Researcher: A glycine with no side chain to offer lies in a strand of our target, facing an antibody tyrosine. The target is the co-chaperonin GroES from Peptoniphilaceae: MNLKPLEDKLVIKKIEKEETTKSGIVLPSSAKEESNMAEVIAIGKGILDDEKKKDEIQVGDKIIFSKYAGSELEVEDEKFTIIKFSDILAVIK

The starting antibody Fv, numbered sequentially along each chain, is: VH: QVQLVQSGAEVRKPGASVKVSCKASGDGFSSSYISWVRQAPGQGLEWMGGIMPKFDFANYAQAFQGRVTITANESTSTAYMELSSLRSEDTAIYYCARWDRKVGAAAYWGAGTLVTVSS VL: DIQMTQSPSTLSASIGDRVTITCRASEGISDRLAWYQQKPGKAPKLLIYKASSLLSGAPSRFSGSGSGTDFTLTISSLQPDDFATYYCQQGVSLPLTFGGGTKLEIK

Co-folded model of the target and the binder:
């Protein structure tokens, strides 16, 4: 699918959380809401051309982002979210 | 030293499935982006999909949606690509490759696995 | 998907020649372009990343240039070991698409 994020935007795909941990502990019902973890799918030109930002993120990275940030859309039964670079809280290594 | 060791050549009939493995040595398998790339005889490189094993979250090229499954086993440092409903045009060499985040490119490649689909 | 178009598809050249091959992206990819060399029966091998950075251990006769949509790979003085197929790949958007390849042949 062709989604070109403009300026300092990214296209991300939210990673659905498991309801239990590795130890078998059941997560609270509130943890079933939209995940704030995602994979970076596409990166806007404003990020790639910014010397301070360009090396912070790349396609395939897993990130933590501001939970209510961005605009959600669905294309061909797949959900994507467009966020600003500033909505990224951390890159998971 | 990163090395990617792929499983041996496979022969299959049309309609069957094949599962190719890619065993990584060295550090960082779980946090690496592992891609699968195929090359039909005399043709170019075609990106099929990729996975970061730690998150068990795969993405696929549109052409392979519904027929390919990419998985990983962290405990054995092995990634897998399974292709179903095989056709003769799926005859190809299947490579696994590891993306190096620092360089932003596929810096490490397996030697390839030939899959032959014939009746 | 970002389409990567390489030209020429085949190039004939002599040892000692200066060779250029090109790669064009269907949309801007900044400097997120890699070049790979592939010899018959072998896996691809990374040569250049981020458009112009030569991978450690690659011969210094290889260089890359370009940004945005238009990129070139240059071999300053062709050696026998350089006859191979060369592929570009973009790194800004999934799927991580390759160019169609440029086969470099001895003239």

Modeller: That glycine is target G60. Every structure and change in binding here comes from computation, not measurement.

Researcher: What does heavy-chain S31T+Y33W do in CDR-H1?

Modeller: It ranks better and becomes the parent sequence, on which further substitutions are made. W33 rests on target G60 as the tyrosine does, and position 31 still grazes target K93. A broader ring may cover the exposed glycine backbone better, though neither substitution is isolated.

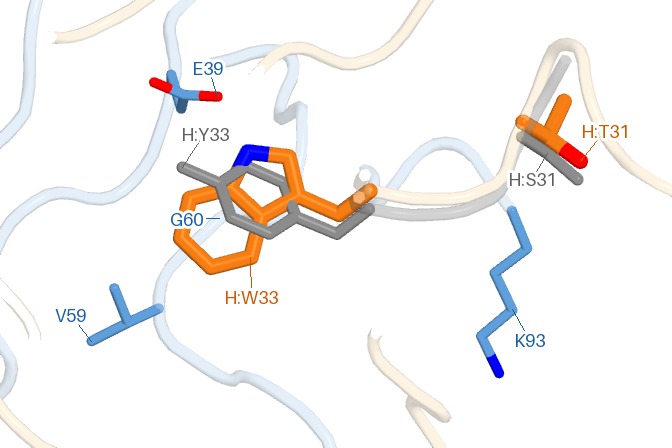
Heavy-chain S31T+Y33W near target G60 and K93, with old side chains gray, new ones orange and target residues blue. In every panel, a dashed line is a polar contact in that particular model; the text follows the consensus of the predictions, so the two can differ.

Researcher: And heavy-chain W99R in CDR-H3, with light-chain I29L in CDR-L1?

Modeller: This step is predicted to stabilize the complex, and both are kept. R99 retains the tryptophan's hydrogen bond to target Q58, adding one to the V59 backbone and a salt bridge with D61. That charge pairing probably outweighs the lost bond from heavy-chain N59 to target K13. Light-chain position 29 only brushes target L48 either way.

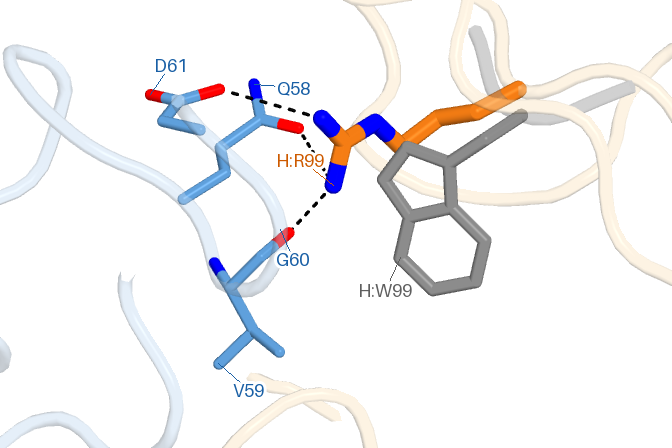
Heavy-chain W99R beside target Q58, V59 and D61.

Researcher: What about heavy-chain F55Y+F57H in CDR-H2, with light-chain L94F in CDR-L3?

Modeller: It ranks about level, so the parent sequence stays. Y55 keeps the same neighbours, while H57 gives up target K13 and K62. F94 preserves the backbone bond with target I41 and spreads onto E39 and G60. Gains and losses may cancel.

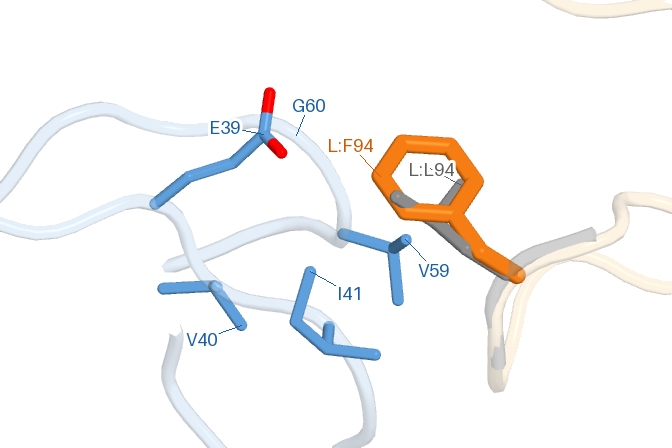
Light-chain L94F near target E39, I41, V59 and G60.

Researcher: Suppose heavy-chain T31E+F55Y joins light-chain R32Y in CDR-L1.

Modeller: That is expected to hurt badly. E31 loses touch with target K93 despite their opposite charges, and heavy-chain R101 loses its bond to the target E56 backbone. Y55 and Y32 preserve the old contacts, so the cause is hard to assign.

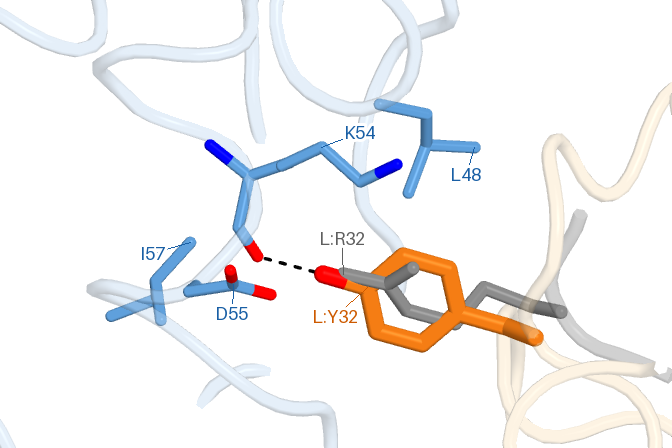
Light-chain R32Y beside target L48 and K54.

Researcher: How does heavy-chain R101Q in CDR-H3 fare with light-chain S93L in CDR-L3?

Modeller: It ranks far worse. Shorter, neutral Q101 keeps its backbone bond to target Q58 but loses the D61 salt bridge and the E56 bond. Heavy-chain R99 also loses its Q58 bond. L93 adds contact with target I41, which seems poor compensation for that polar network.

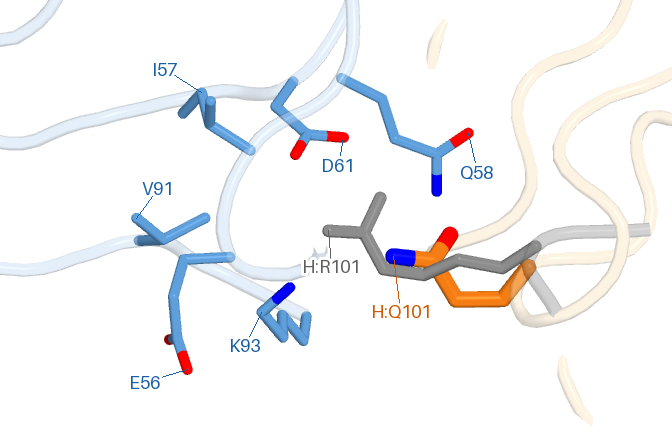
Heavy-chain R101Q near target E56, Q58 and D61.

Researcher: And heavy-chain F55I+F57S with light-chain S93A?

Modeller: These are expected to help, and all join the parent sequence. I55 holds target M37 and K62 but releases I92, while S57 merely skims I15 and K62. A93 still sits against target A42, and heavy-chain N59 settles against target E39. The contacts don't readily explain the gain, though two aromatic rings may have crowded this partly charged patch.

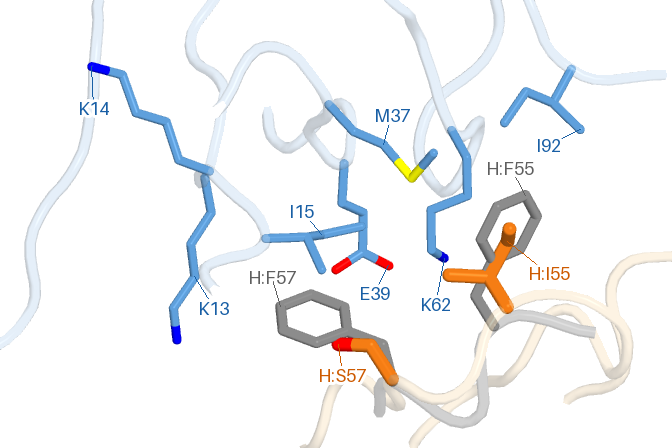
Heavy-chain F55I+F57S near target I15, M37, K62 and I92.

Researcher: What follows from heavy-chain R101Y with light-chain E27V+G91L, in CDR-L1 and CDR-L3?

Modeller: The step is predicted to destabilize the complex. Y101 hydrogen-bonds to target D61 but cannot form arginine's salt bridge, and the E56 bond goes. V27 loses faint contacts with target N2 and K4, while L91, like the glycine, hardly reaches target V59.

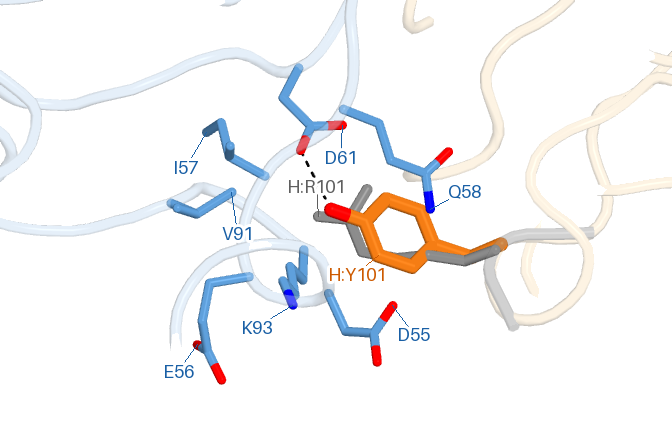
Heavy-chain R101Y beside target E56, Q58, D61 and K93.

Researcher: Take light-chain G28Q+S30Q+V92F, across CDR-L1 and CDR-L3.

Modeller: It ranks much worse. Q28 stays peripheral, and Q30 keeps the hydrogen bond to target D49. F92 still meets target L48 but loses valine's backbone bond with I43. The bulky ring may displace the loop, although three substitutions share the blame.

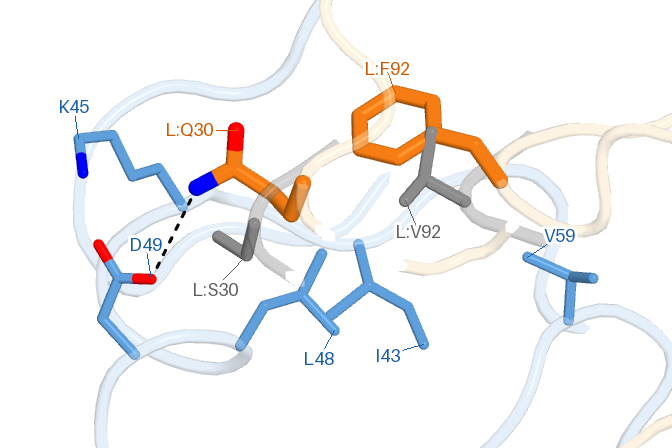
Light-chain S30Q+V92F near target I43, L48 and D49.

Researcher: What if heavy-chain R101Y comes with light-chain S30R?

Modeller: That is expected to hurt. R30 turns the hydrogen bond with target D49 into a salt bridge, and light-chain D31 gains one with target K54. But Y101 again lacks the D61 salt bridge and E56 bond, which suggests that new charge pairs elsewhere don't replace them.

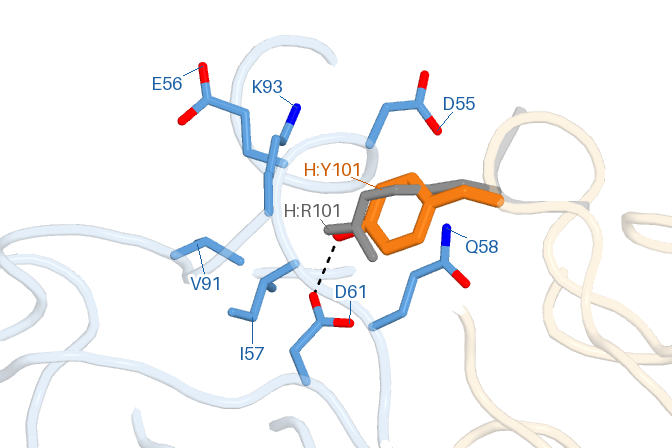
Heavy-chain R101Y near target E56, Q58 and D61.

Researcher: And heavy-chain N59L in CDR-H2, with light-chain S30D+G91P?

Modeller: It ranks far worse, with no reliable placement on the target, so the new contacts are unknown. On chemistry alone, leucine cannot keep asparagine's hydrogen bond to target E39, aspartate could repel target D49, and proline could distort CDR-L3.

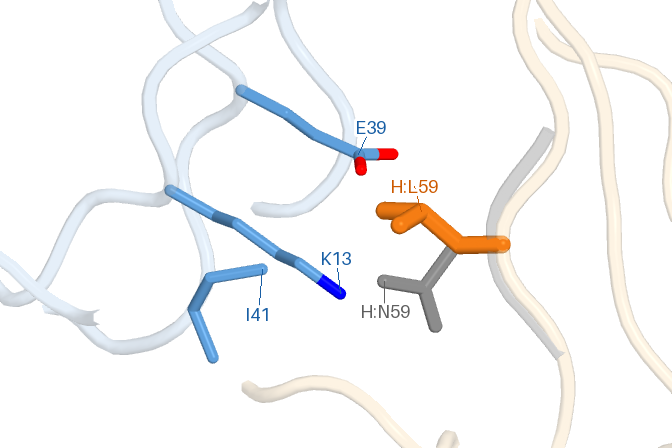
Heavy-chain N59L, laid onto the earlier design's pose, near target K13, E39 and I41.

Researcher: How about heavy-chain I55F+R99Y?

Modeller: The pair is predicted to destabilize the complex. F55 regains target I92, but Y99 makes no lasting contact, giving up arginine's bonds to target Q58, V59 and D61. That loss is the likelier cause.

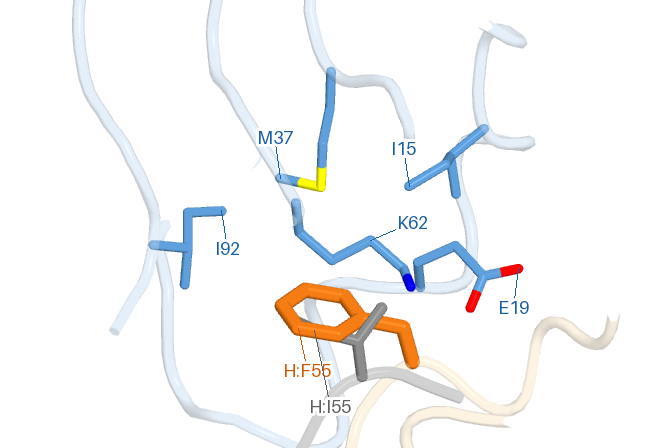
Heavy-chain I55F beside target M37, K62 and I92.

Researcher: And heavy-chain I55F+R99Q?

Modeller: This too ranks worse. Q99 is polar but only grazes target Q58 and V59, so arginine's reach and charge both seem to matter. Since F55 appears in both steps, it may share the cost.

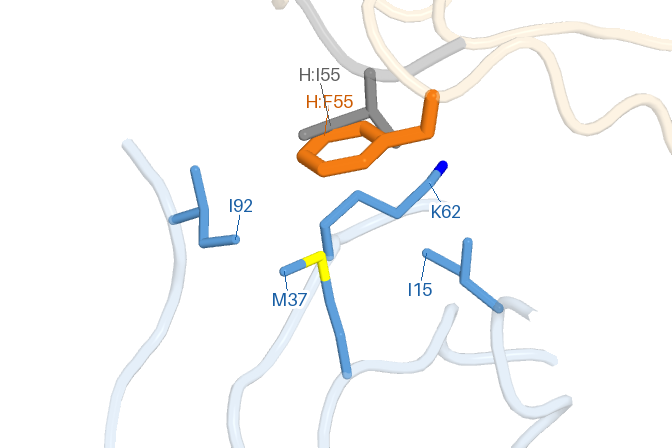
Heavy-chain I55F near target I15, M37, K62 and I92.

Researcher: What does light-chain S30T+R32Y do?

Modeller: It is expected to hurt. T30 stays against target L48 but loses the D49 hydrogen bond, perhaps because branching reorients its hydroxyl. Y32 keeps the L48 contact and the bond to the target K54 backbone, yet removes a positive charge near acidic D49 and D55.

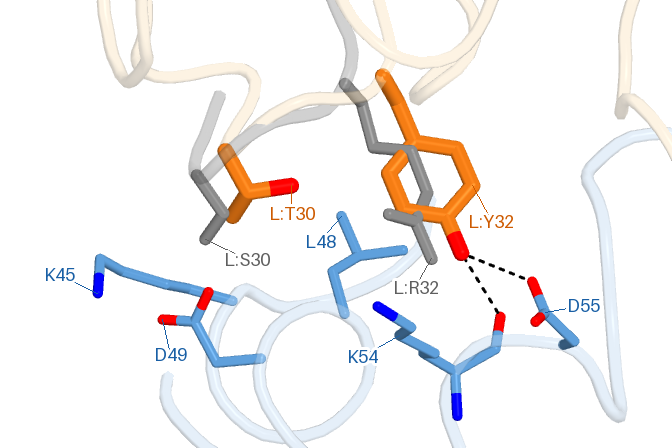
Light-chain S30T+R32Y near target L48, D49, K54 and D55.

Researcher: Consider heavy-chain W33F with light-chain A93S.

Modeller: The ranking is essentially unchanged, and the parent sequence stands. F33 still covers target G60, and S93 still meets target A42. Apparently another flat ring and another small residue serve these spots.

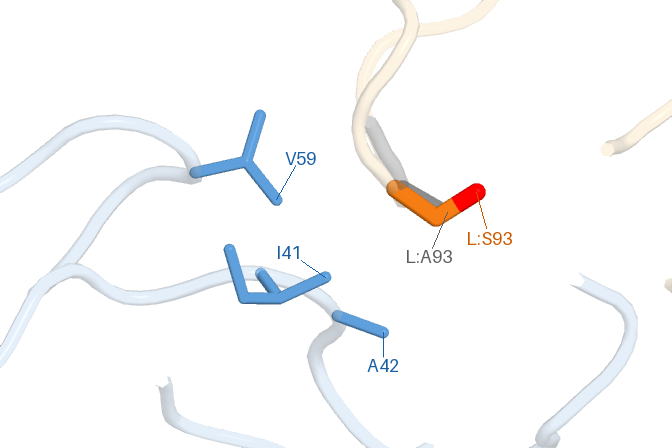
Light-chain A93S beside target I41 and A42.

Researcher: And heavy-chain S57N with light-chain G91E+L94I?

Modeller: It is predicted to destabilize the complex severely. N57 remains marginal, and I94 preserves leucine's contacts with target I41 and V59, so the contacts explain little. E91 may pay for placing a charge near hydrophobic target V59.

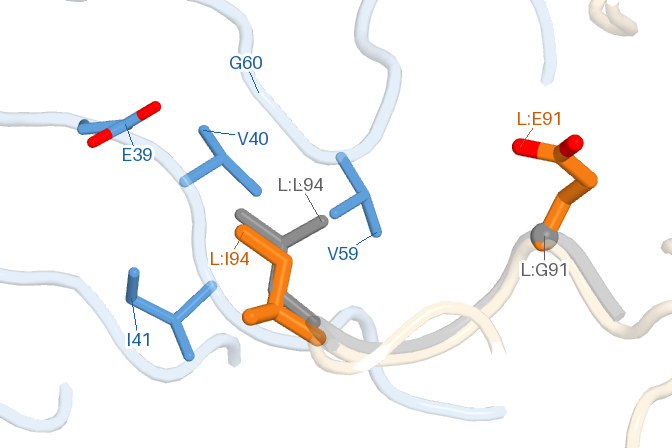
Light-chain G91E+L94I near target E39, I41 and V59.

Researcher: What about heavy-chain I55N+R101Q with light-chain R32F?

Modeller: That ranks far worse. Q101 again loses target D61 and E56, polar N55 leaves target M37, and F32 drops the bond to the target K54 backbone. Any of these losses could contribute.

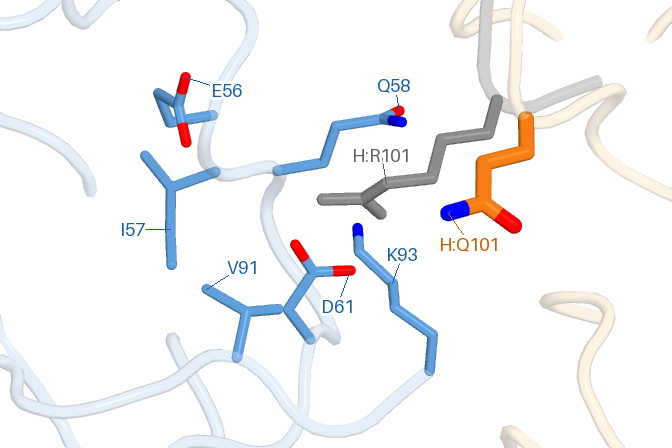
Heavy-chain R101Q near target E56, Q58, D61 and K93.

Researcher: How does heavy-chain W33G+G104N fare, in CDR-H1 and CDR-H3?

Modeller: It is expected to hurt greatly. N104 presses against target Q58, but G33 leaves target G60 uncovered, and CDR-H2 contacts with target M37, E39 and K62 are disturbed. Removing the ring plausibly opens a cavity, though N104 may also interfere.

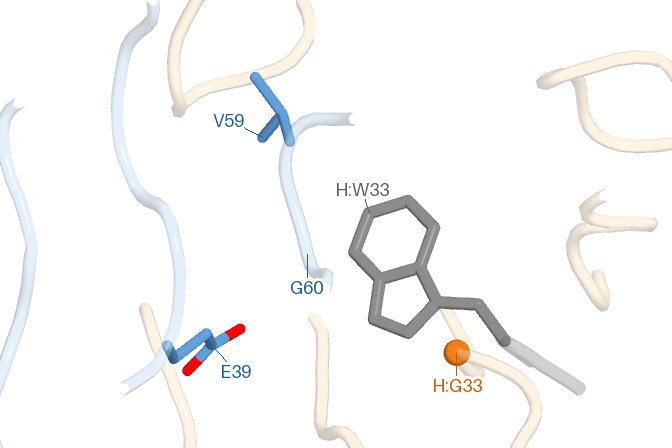
Heavy-chain W33G near target E39, V59 and G60.

Researcher: And heavy-chain T31S with light-chain L29M?

Modeller: It ranks about the same and is not kept. S31 touches target K93 more lightly than threonine, while heavy-chain M52 and K54 gain contacts there. M29, like leucine, just brushes target L48. Both positions seem to tolerate conservative changes.

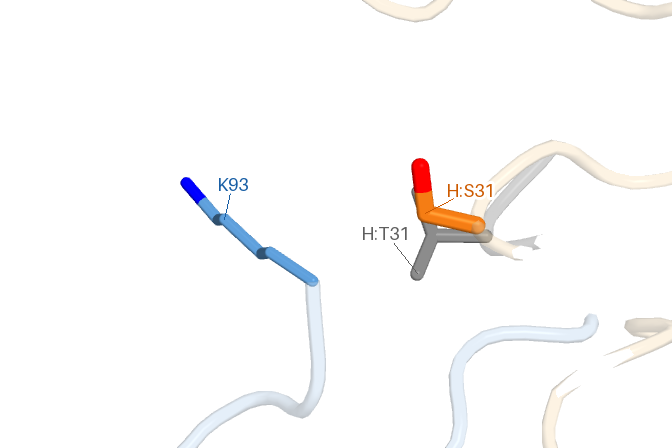
Heavy-chain T31S beside target K93.

Researcher: Which design is best overall?

Modeller: The one carrying heavy-chain S31T+Y33W+F55I+F57S+W99R and light-chain I29L+S93A. It ranks far better than the start, with a confidently predicted interface: VH: QVQLVQSGAEVRKPGASVKVSCKASGDGFSTSWISWVRQAPGQGLEWMGGIMPKIDSANYAQAFQGRVTITANESTSTAYMELSSLRSEDTAIYYCARRDRKVGAAAYWGAGTLVTVSS VL: DIQMTQSPSTLSASIGDRVTITCRASEGLSDRLAWYQQKPGKAPKLLIYKASSLLSGAPSRFSGSGSGTDFTLTISSLQPDDFATYYCQQGVALPLTFGGGTKLEIK

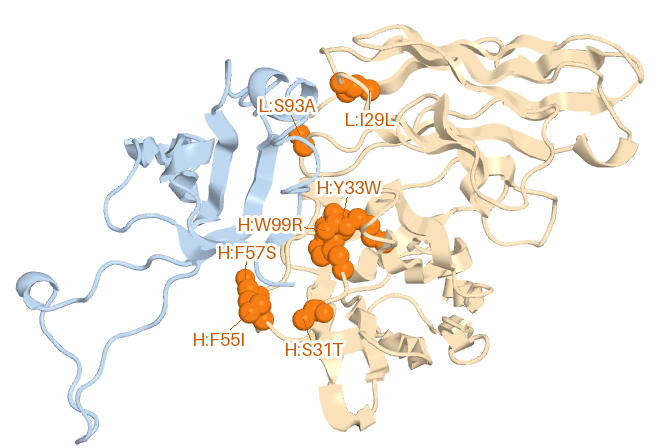
The final complex, with the target pale blue, the binder pale orange and side chains that differ from the start as orange spheres.

Researcher: So what does this target want from a binder?

Modeller: The predictions favor arginines at heavy-chain 99 and 101, pairing with target D61 and hydrogen-bonding around Q58. They favor an aromatic ring at heavy-chain 33 over target G60, a hydrophobic residue at 55 against target M37, a small one at 57, and asparagine at 59 for target E39.

On the light chain, they favor S30 and R32 around target L48, D49 and K54, and K50 opposite target D55. Light-chain V92 and L94 supply backbone bonds to target I43 and I41, with a small residue between them facing A42.

They disfavor designs that neutralize either CDR-H3 arginine, remove the ring at heavy-chain 33, replace light-chain G91 or R32, or enlarge light-chain V92. These substitutions all come in combinations, so their individual effects remain inferences.